# Designing a minibinder against sulfur carrier protein ThiS

The target is the sulfur carrier protein ThiS from Mucispirillum.

Target sequence: MNVKINGENHTFNDNITLENIIKELNITINSIVAEVNGQVITKEKFSNTVIKDNDVIELIKFVGGG

Starting binder sequence: QLLAALYNKGRPPVSFDPERRAVVLRNDIARNTFRRMVEQNFMADEILEMFGINPALVPGAEDGIIPVIEVDPETGEETPRRYRVRPPGQ

In silico complex, binder last:
């Protein structure tokens, strides 16, 4: 299935979760905020968020307060 | 690594400025995501914690105010703003 991530097309297996996509991109889950189709997804929901064909994902990396 | 699209000219799209005690939003993606968190009724402490910012460091967060600096990615021009969001526990 085709998924757009930060404006770029990617291909993944059907029924992949947001958590697994983030892991495949080699991104630390605690350093990112995610949106799926404009909906902000909290990190405790990443493993239960199943991505569908043509979903649009935005991943925003942050550096925390210091 | 694939994170180059996540970084804005070598700086993270979202960070905290400890001198001004404000969340810095450096591109349109960061700004739009922050605004969506407000529109989706997240509490001030939830928003700050999602960006890894200790809410105790942010003046007014307990009252639902988040000071923000929006940076124009083309010019570097800074626009200070204060977002009214849902206070913690409400």
């Amino acid at each position: 299935m085709n998924v757009k991530i930060n404006g770029e097309n990617h291909t993944f297996n059907d029924n992949i979760t947001l958590e697994n996509i983030i892991k495949e991109l080699n991104i630390t889950i605690n350093s990112i905020v995610a949106e799926v189709n404009g909906q902000v997804i909290t990190k405790e929901k990443f493993s239960n968020t199943v991505i569908k064909d043509n979903d649009v994902i935005e991943l925003i990396k942050f550096v925390g307060g210091g | 690594q694939l994170l180059a699209a996540l970084y804005n000219k070598g700086r993270p799209p979202v960070s905290f400025d400890p001198e001004r005690r404000a969340v810095v939003l450096r591109n349109d993606i960061a700004r739009n995501t922050f605004r969506r968190m407000v529109e989706q009724n997240f509490m001030a402490d939830e928003i700050l914690e999602m960006f890894g910012i200790n809410p105790a460091l942010v003046p007014g967060a307990e009252d639902g105010i988040i000071p923000v600096i929006e940076v124009d990615p083309e010019t570097g021009e800074e626009t200070p703003r204060r977002y009214r969001v849902r206070p913690p526990g409400q």

All structures and binding effects described here are computational predictions, with no experimental measurement behind them.

## 1. Positions 11, 15 and 63

The binder takes glutamine in place of Arg11, glutamine in place of Ser15 and glutamate in place of Asp63, and the predicted effect is positive. Ser15, on the binder's first strand, only grazes target Val63, whereas the longer glutamine packs against it. Loop positions 11 and 63 make no lasting contact before or after.

Backbone hydrogen bonds appear between binder Val14 and target Lys61 and between binder Phe16 and target Val63, while Phe16 shifts its packing from target Gly65 to Gly64. Better strand pairing may explain the gain, though no single mutation can be credited. This mutant becomes the running best.

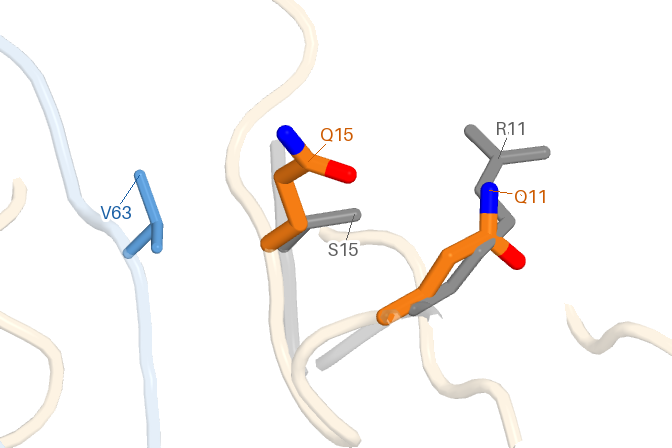
Glutamine in place of binder Ser15 and Arg11, with target Val63; old side chains are gray, new ones orange and target residues blue. Each close-up shows one of several predicted models, with close polar atoms joined by dashes; the text follows the consensus of the predictions, so the two can differ.

## 2. Positions 40, 42 and 52

Valine in place of Gln40, tyrosine in place of Phe42 and leucine in place of Gly52 are together predicted to impair binding severely. In the running best, Gln40 on the binder's second helix hydrogen-bonds to target Gln39 and the backbone of target Gly38 and Val40. Binder Phe42 rests on target Val40 and Thr42, and binder Gly52 makes a backbone hydrogen bond with target Gly65.

The mutant cannot be placed reliably and is dropped. Valine has no side-chain amide to reproduce the glutamine's bonds, but either loop mutation could also contribute.

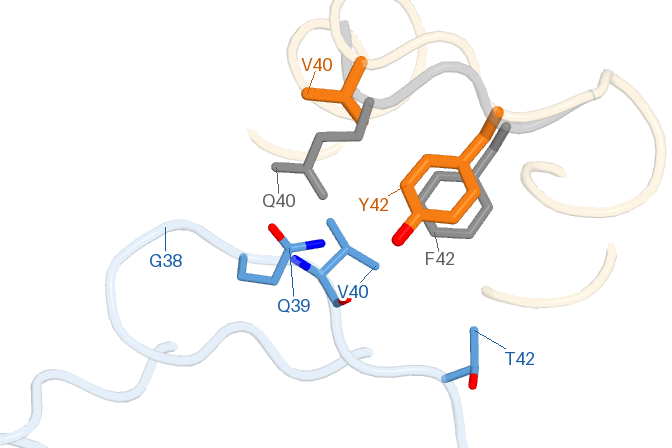
Valine in place of binder Gln40 and tyrosine in place of Phe42, overlaid on the earlier pose with target Gly38, Gln39, Val40 and Thr42.

## 3. Position 51

With leucine in place of Phe51, the predicted effect is strongly negative. The phenylalanine projects from the binder's third helix onto target Val33 and Phe62, while leucine reaches only Phe62. The pose shifts, separating binder Leu2 from target Ile5 and binder Leu6 from target Ile27 and Leu59. Leucine is hydrophobic but probably too small to span this patch, so Phe51 stays.

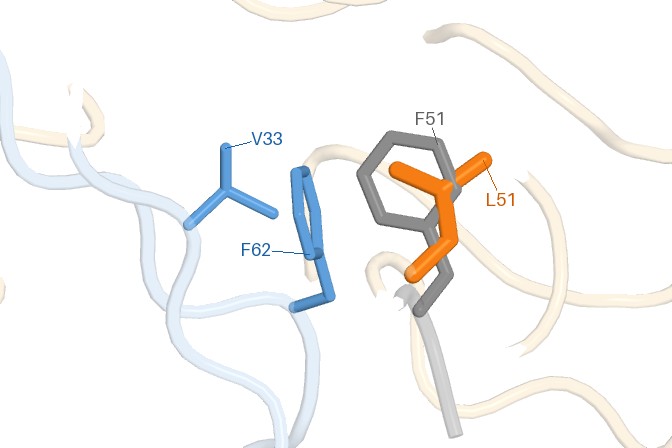
Leucine in place of binder Phe51, with target Val33 and Phe62.

## 4. Position 43

Serine in place of Met43 is predicted to improve binding. Neither side chain at this binder loop position makes a persistent contact with the target, so the contacts do not explain the gain. Ser43 is carried forward in the running best.

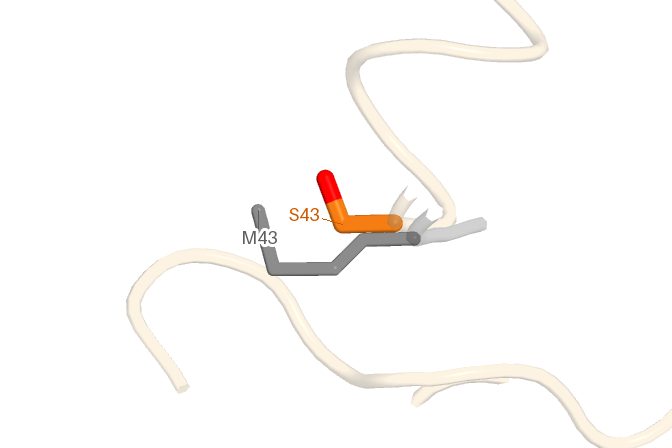
Serine in place of binder Met43, with no target residue near enough to draw.

## 5. Positions 1 and 51

This mutant has arginine in place of Gln1 and asparagine in place of Phe51, and its predicted effect is sharply negative. Binder position 1 has no stable contact in either form. Asn51 merely brushes target Val33, Phe62 and Gly64, and the backbone bonds from binder Val14 to target Lys61 and binder Phe16 to target Val63 disappear. A small polar amide is presumably poor cover for a hydrophobic surface. Neither mutation is kept.

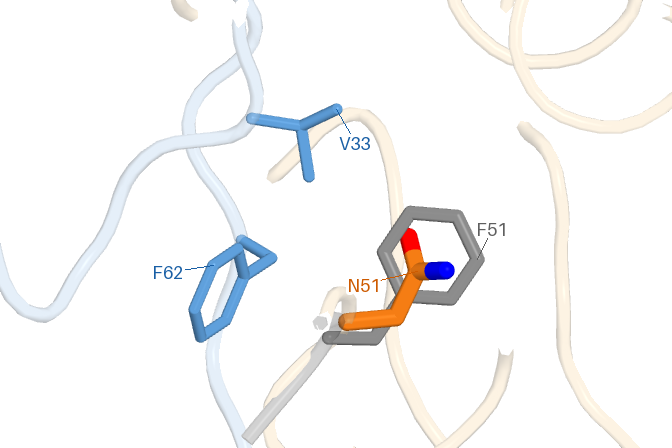
Asparagine in place of binder Phe51, with target Val33 and Phe62.

## 6. Position 51

Leucine in place of Phe51, now in the binder carrying Ser43, is predicted to impair binding greatly. Again leucine keeps target Phe62 and gives up Val33. This time binder Pro12 loses target Phe62, and binder Pro13 and Val14 lose their packing and backbone bond, respectively, with target Lys61. The surrounding losses differ between the two leucine mutants, which points to the missing Val33 contact as the shared problem. The running best stands.

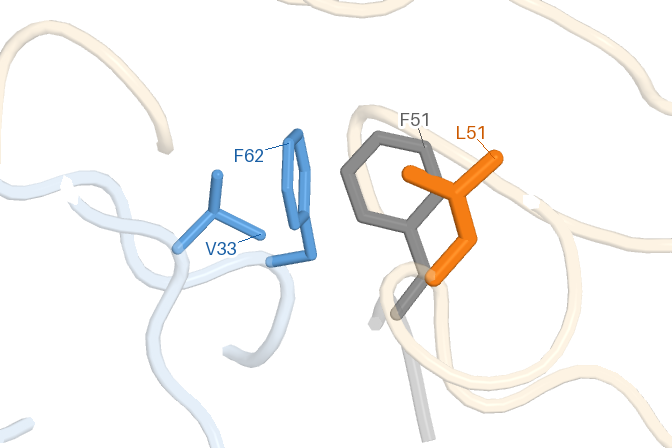
Leucine in place of binder Phe51, shown beside target Val33 and Phe62.

## 7. Positions 3, 42 and 51

For valine in place of Leu3, isoleucine in place of Phe42 and threonine in place of Phe51, the predicted effect is strongly negative. On the binder's first helix, position 3 trades a glancing contact with target Ile27 for equally faint ones with Asn6, Leu59, Ile60 and Lys61. Binder Ile42 still covers target Val40 and Thr42, but Thr51 retains only target Phe62.

The binder moves, and its Pro12 comes off target Phe62 and Val63. The earlier mutants make position 51 the likeliest cause, although it is not isolated here. All three mutations are discarded.

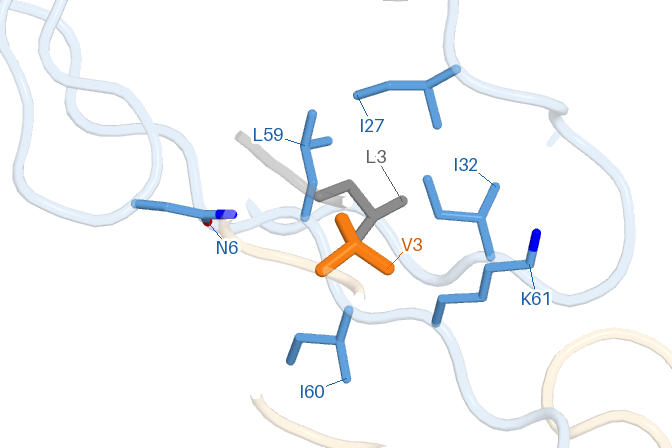
Valine in place of binder Leu3, with target Asn6, Ile27, Ile32, Leu59, Ile60 and Lys61.

## 8. Positions 3, 51 and 52

Combining phenylalanine in place of Leu3, isoleucine in place of Phe51 and isoleucine in place of Gly52 is predicted to impair binding markedly. Binder Phe3 hardly reaches target Asn6, and Ile51 holds target Phe62 without Val33. Binder Ile52 gains packing against target Ser31, Phe62 and Gly64 but lacks the glycine's backbone bond to target Gly65. The added hydrophobic contact apparently cannot make up for the losses, and the running best is unchanged.

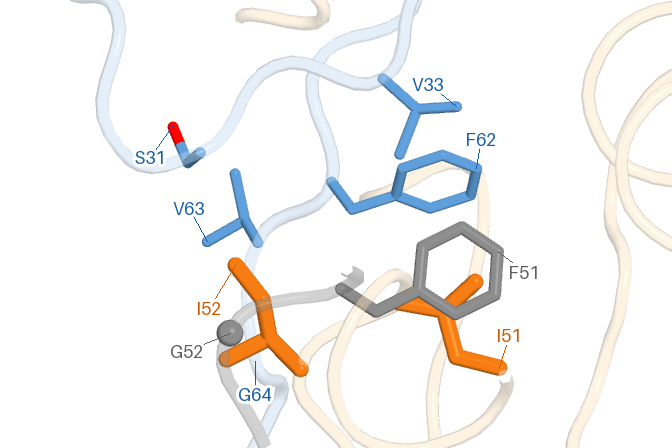
Isoleucine in place of binder Gly52 and Phe51, with target Ser31, Val33, Phe62, Val63 and Gly64.

## 9. Positions 1, 13 and 40

Here the binder has isoleucine in place of Gln1, asparagine in place of Pro13 and asparagine in place of Gln40. The predicted effect is strongly negative. No trustworthy pose emerges, so only the old contacts can guide us: binder Pro13 lies against target Ile60 and Lys61, and binder Gln40 bonds to the target loop from Gly38 to Val40. Asparagine keeps the amide but may be too short to reach that loop, and it lacks proline's rigid nonpolar ring. The mutant is set aside.

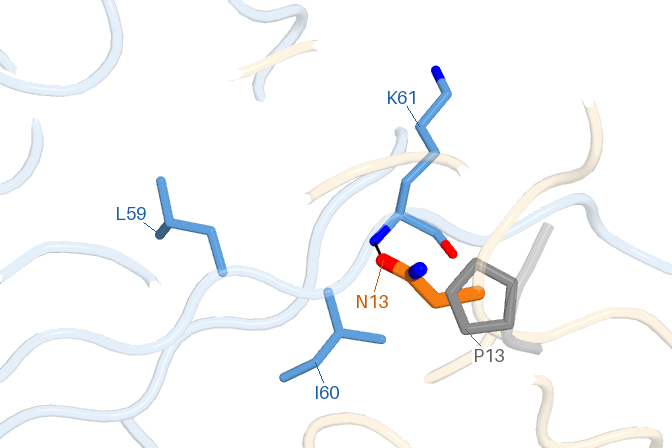
Asparagine in place of binder Pro13, with target Leu59, Ile60 and Lys61.

## 10. Positions 1, 36 and 57

Asparagine in place of Gln1, tyrosine in place of Arg36 and arginine in place of Leu57 are predicted to impair binding severely. In the running best, Arg36 on the second helix forms a salt bridge with target Glu35, and binder Leu57 skims target Gly65 and Gly66. Neutral tyrosine cannot supply that charge pairing, which is a plausible cause, but the mutant's pose is too uncertain to assign blame. None of these mutations is retained.

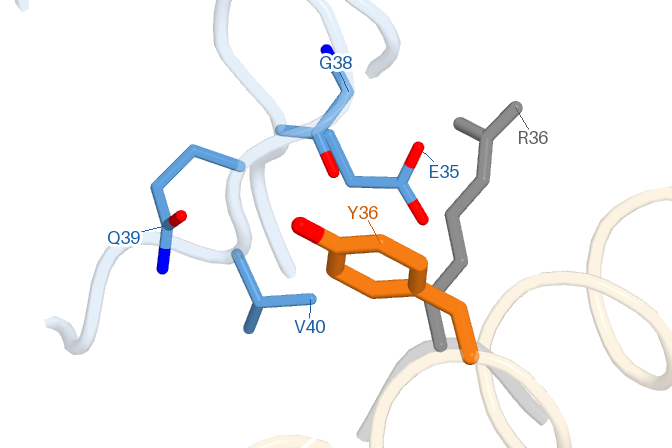
Tyrosine in place of binder Arg36, overlaid on the earlier pose with target Glu35, Gly38, Gln39 and Val40.

## 11. Position 40

The predicted effect of glutamate in place of Gln40 is strongly negative. Glutamate still packs against target Val40 and bonds to its backbone, but the hydrogen bonds to target Gly38 and Gln39 vanish, as does the packing of binder Met50 on target Val40.

The two side chains are nearly the same shape, yet glutamine both donates and accepts hydrogen bonds, whereas a carboxylate only accepts. This target loop probably needs the donor, and a negative charge near target Glu35 may add to the cost. Gln40 stays.

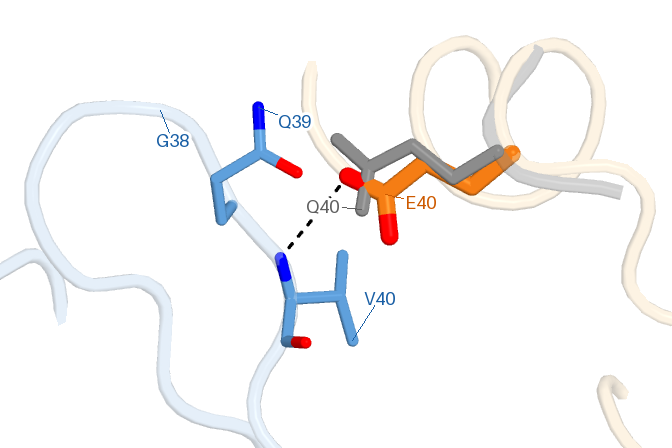
Glutamate in place of binder Gln40, with target Gly38, Gln39 and Val40.

## 12. Position 16

Valine in place of Phe16 is predicted to impair binding greatly. Phe16, on the binder's first strand, pairs through its backbone with target Val63 and lies against target Gly64; the mutant has no dependable placement. Valine generally suits strands, so the loss suggests that the ring itself matters, perhaps as a flat surface for the target's glycine-rich tail. The running best keeps Phe16.

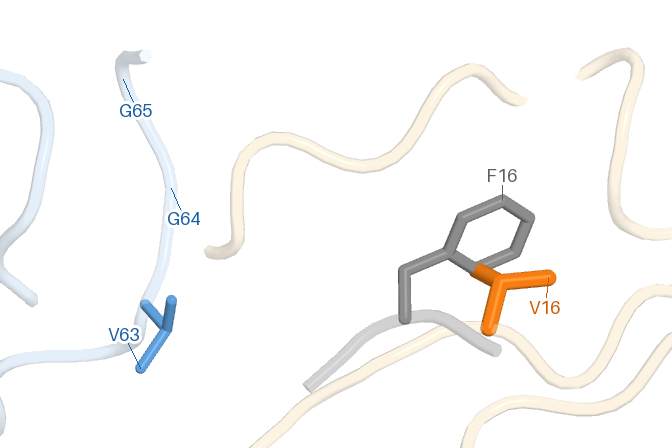
Valine in place of binder Phe16, with target Val63, Gly64 and Gly65.

## 13. Positions 13 and 16

With aspartate in place of Pro13 and tyrosine in place of Phe16, the predicted effect is negative. Binder Asp13 preserves the packing on target Ile60 and Lys61 and adds hydrogen bonds to the Lys61 backbone. Binder Tyr16, however, sits on target Gly65, giving up Gly64 and the backbone bond to Val63.

Contacts around the binder's first helix also rearrange, with Leu3 gaining target His10 and Leu25 as Leu2 leaves target Ile5 and Asn6. The new bonds seem not to offset the losses, though the two mutations cannot be judged separately. Both are dropped.

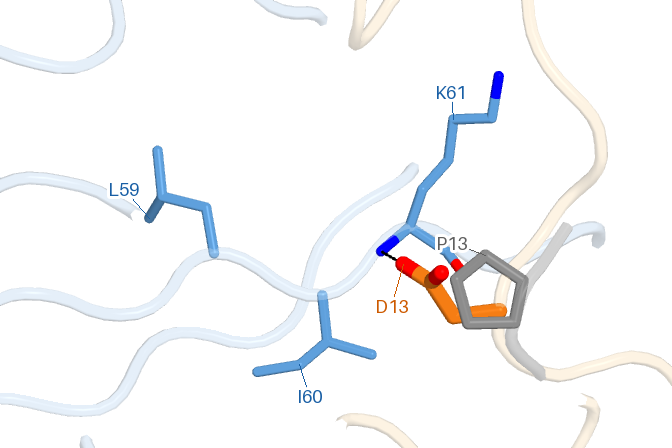
Aspartate in place of binder Pro13, with target Leu59, Ile60 and Lys61.

## 14. Position 33

Putting isoleucine in place of Thr33 is predicted to impair binding sharply. From the binder's second helix, both residues pack against target Glu35 and Ile60, but only threonine hydrogen-bonds to Glu35. Farther away, binder Phe16 and Ile53 lose target Gly64, and binder Asn54 loses its backbone bond to target Gly65. Covering a carboxylate while removing its hydroxyl partner is probably costly, and the extra bulk may disturb the fit. Thr33 remains.

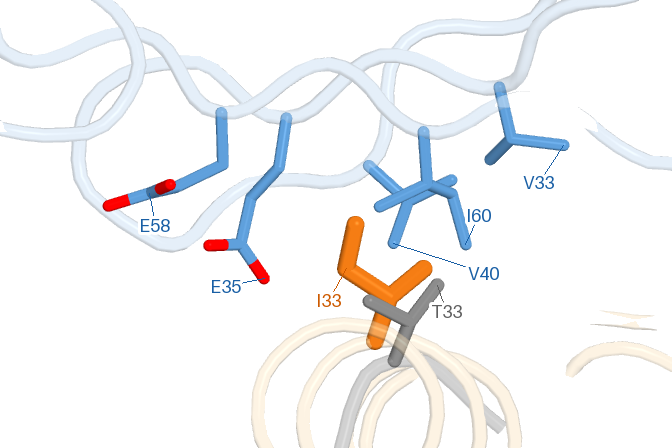
Isoleucine in place of binder Thr33, with target Val33, Glu35, Val40, Glu58 and Ile60.

## 15. Position 16

Arginine in place of Phe16 has a strongly negative predicted effect. The arginine finds no steady partner, so the contacts with target Val63 and Gly64 are gone. Binder Val14 also loses its backbone bond to target Lys61, and both it and binder Pro12 leave target Phe62. A flexible, charged side chain seems unable to support the strand pairing as the ring does, and the mutant is not kept.

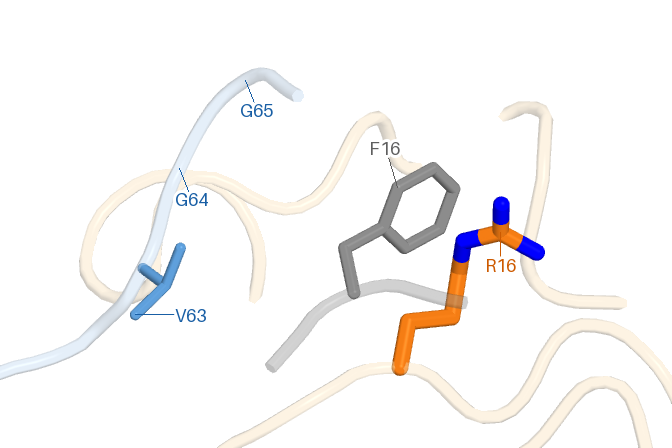
Arginine in place of binder Phe16, with target Val63, Gly64 and Gly65.

## 16. Position 13

A mutant with tyrosine in place of Pro13 is predicted to impair binding severely. Proline contacts target Ile60 and Lys61, while tyrosine keeps only Ile60. At the target's tail, Gly64 loses binder Phe16 and Ile53, and Gly65 loses its backbone bond with binder Gly52. The compact, rigid proline may help align the binder strand that follows it. The running best is unchanged.

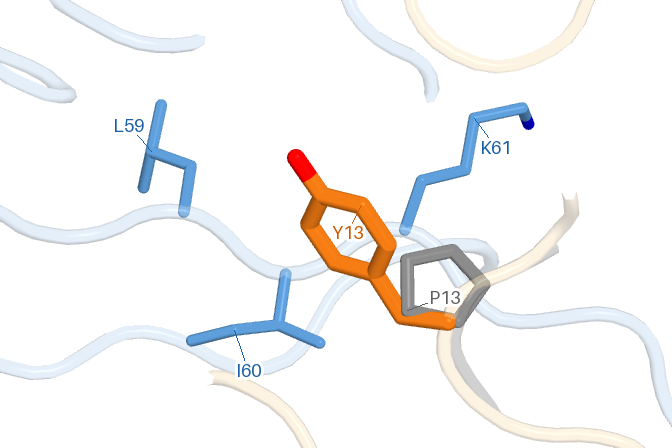
Tyrosine in place of binder Pro13, with target Leu59, Ile60 and Lys61.

## 17. Positions 56 and 57

Glutamate in place of Ala56 and alanine in place of Leu57 are together predicted to improve binding. In this binder loop, position 56 has no lasting target contact either way. Leu57 only skims target Gly65 and Gly66, whereas Ala57 packs against Gly66. Binder Asn54 gains a hydrogen bond to the Gly66 backbone, and binder Phe16 gains packing on target Gly65. The smaller side chain may let the tail settle closer, though neither mutation is tested alone. Both enter the running best.

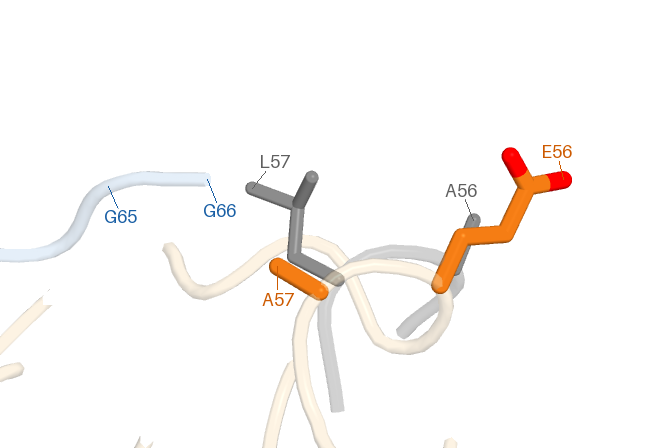
Alanine in place of binder Leu57 and glutamate in place of Ala56, with target Gly65 and Gly66.

## The final design and what the target favors

The best design overall is mutant 17, which also carries the mutations of mutants 1 and 4. Relative to the starting binder, their combined predicted effect is strongly positive.

Final binder sequence: QLLAALYNKGQPPVQFDPERRAVVLRNDIARNTFRRMVEQNFSADEILEMFGINPEAVPGAEEGIIPVIEVDPETGEETPRRYRVRPPGQ

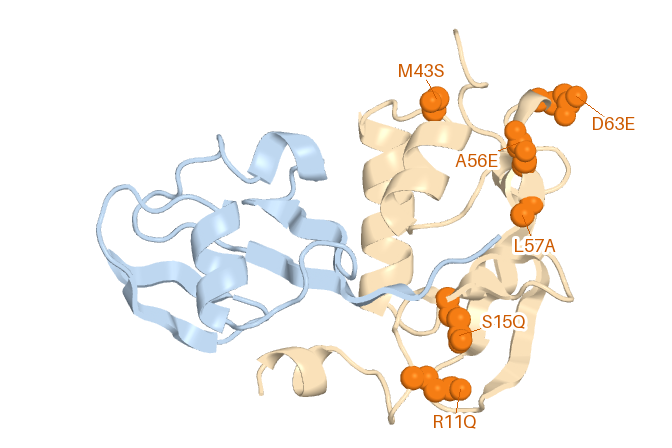
The whole final complex, with the target pale blue, the binder pale orange and side chains that differ from the start as orange spheres.

The predictions favor a binder that pairs with the target's last strand and supports its glycine tail. Binder Val14 and Phe16 make the backbone bonds along target Lys61 to Val63, with Leu6, Tyr7, Pro12 and Pro13 packing nearby. Proline is favored over tyrosine at position 13, and phenylalanine over valine or arginine at 16. Binder Gly52 and Asn54 hold the tail's backbone, and a small residue at 57 appears to suit target Gly66.

On the adjoining surface, the predictions favor phenylalanine at binder position 51, spanning target Val33 and Phe62, with binder Met37, Phe42 and Met50 around target Val40. The preferred polar groups are specific: a hydroxyl at binder position 33 and probably a positive charge at 36 for target Glu35, and a glutamine amide at 40 for the target loop from Gly38 to Val40.

The changes to avoid are smaller side chains at binder position 51, loss of the ring at 16, and loss of the hydrogen-bond donors at 33 and 40. The predicted gains all come from mutations at the edge of the interface or outside it, with these central residues left intact.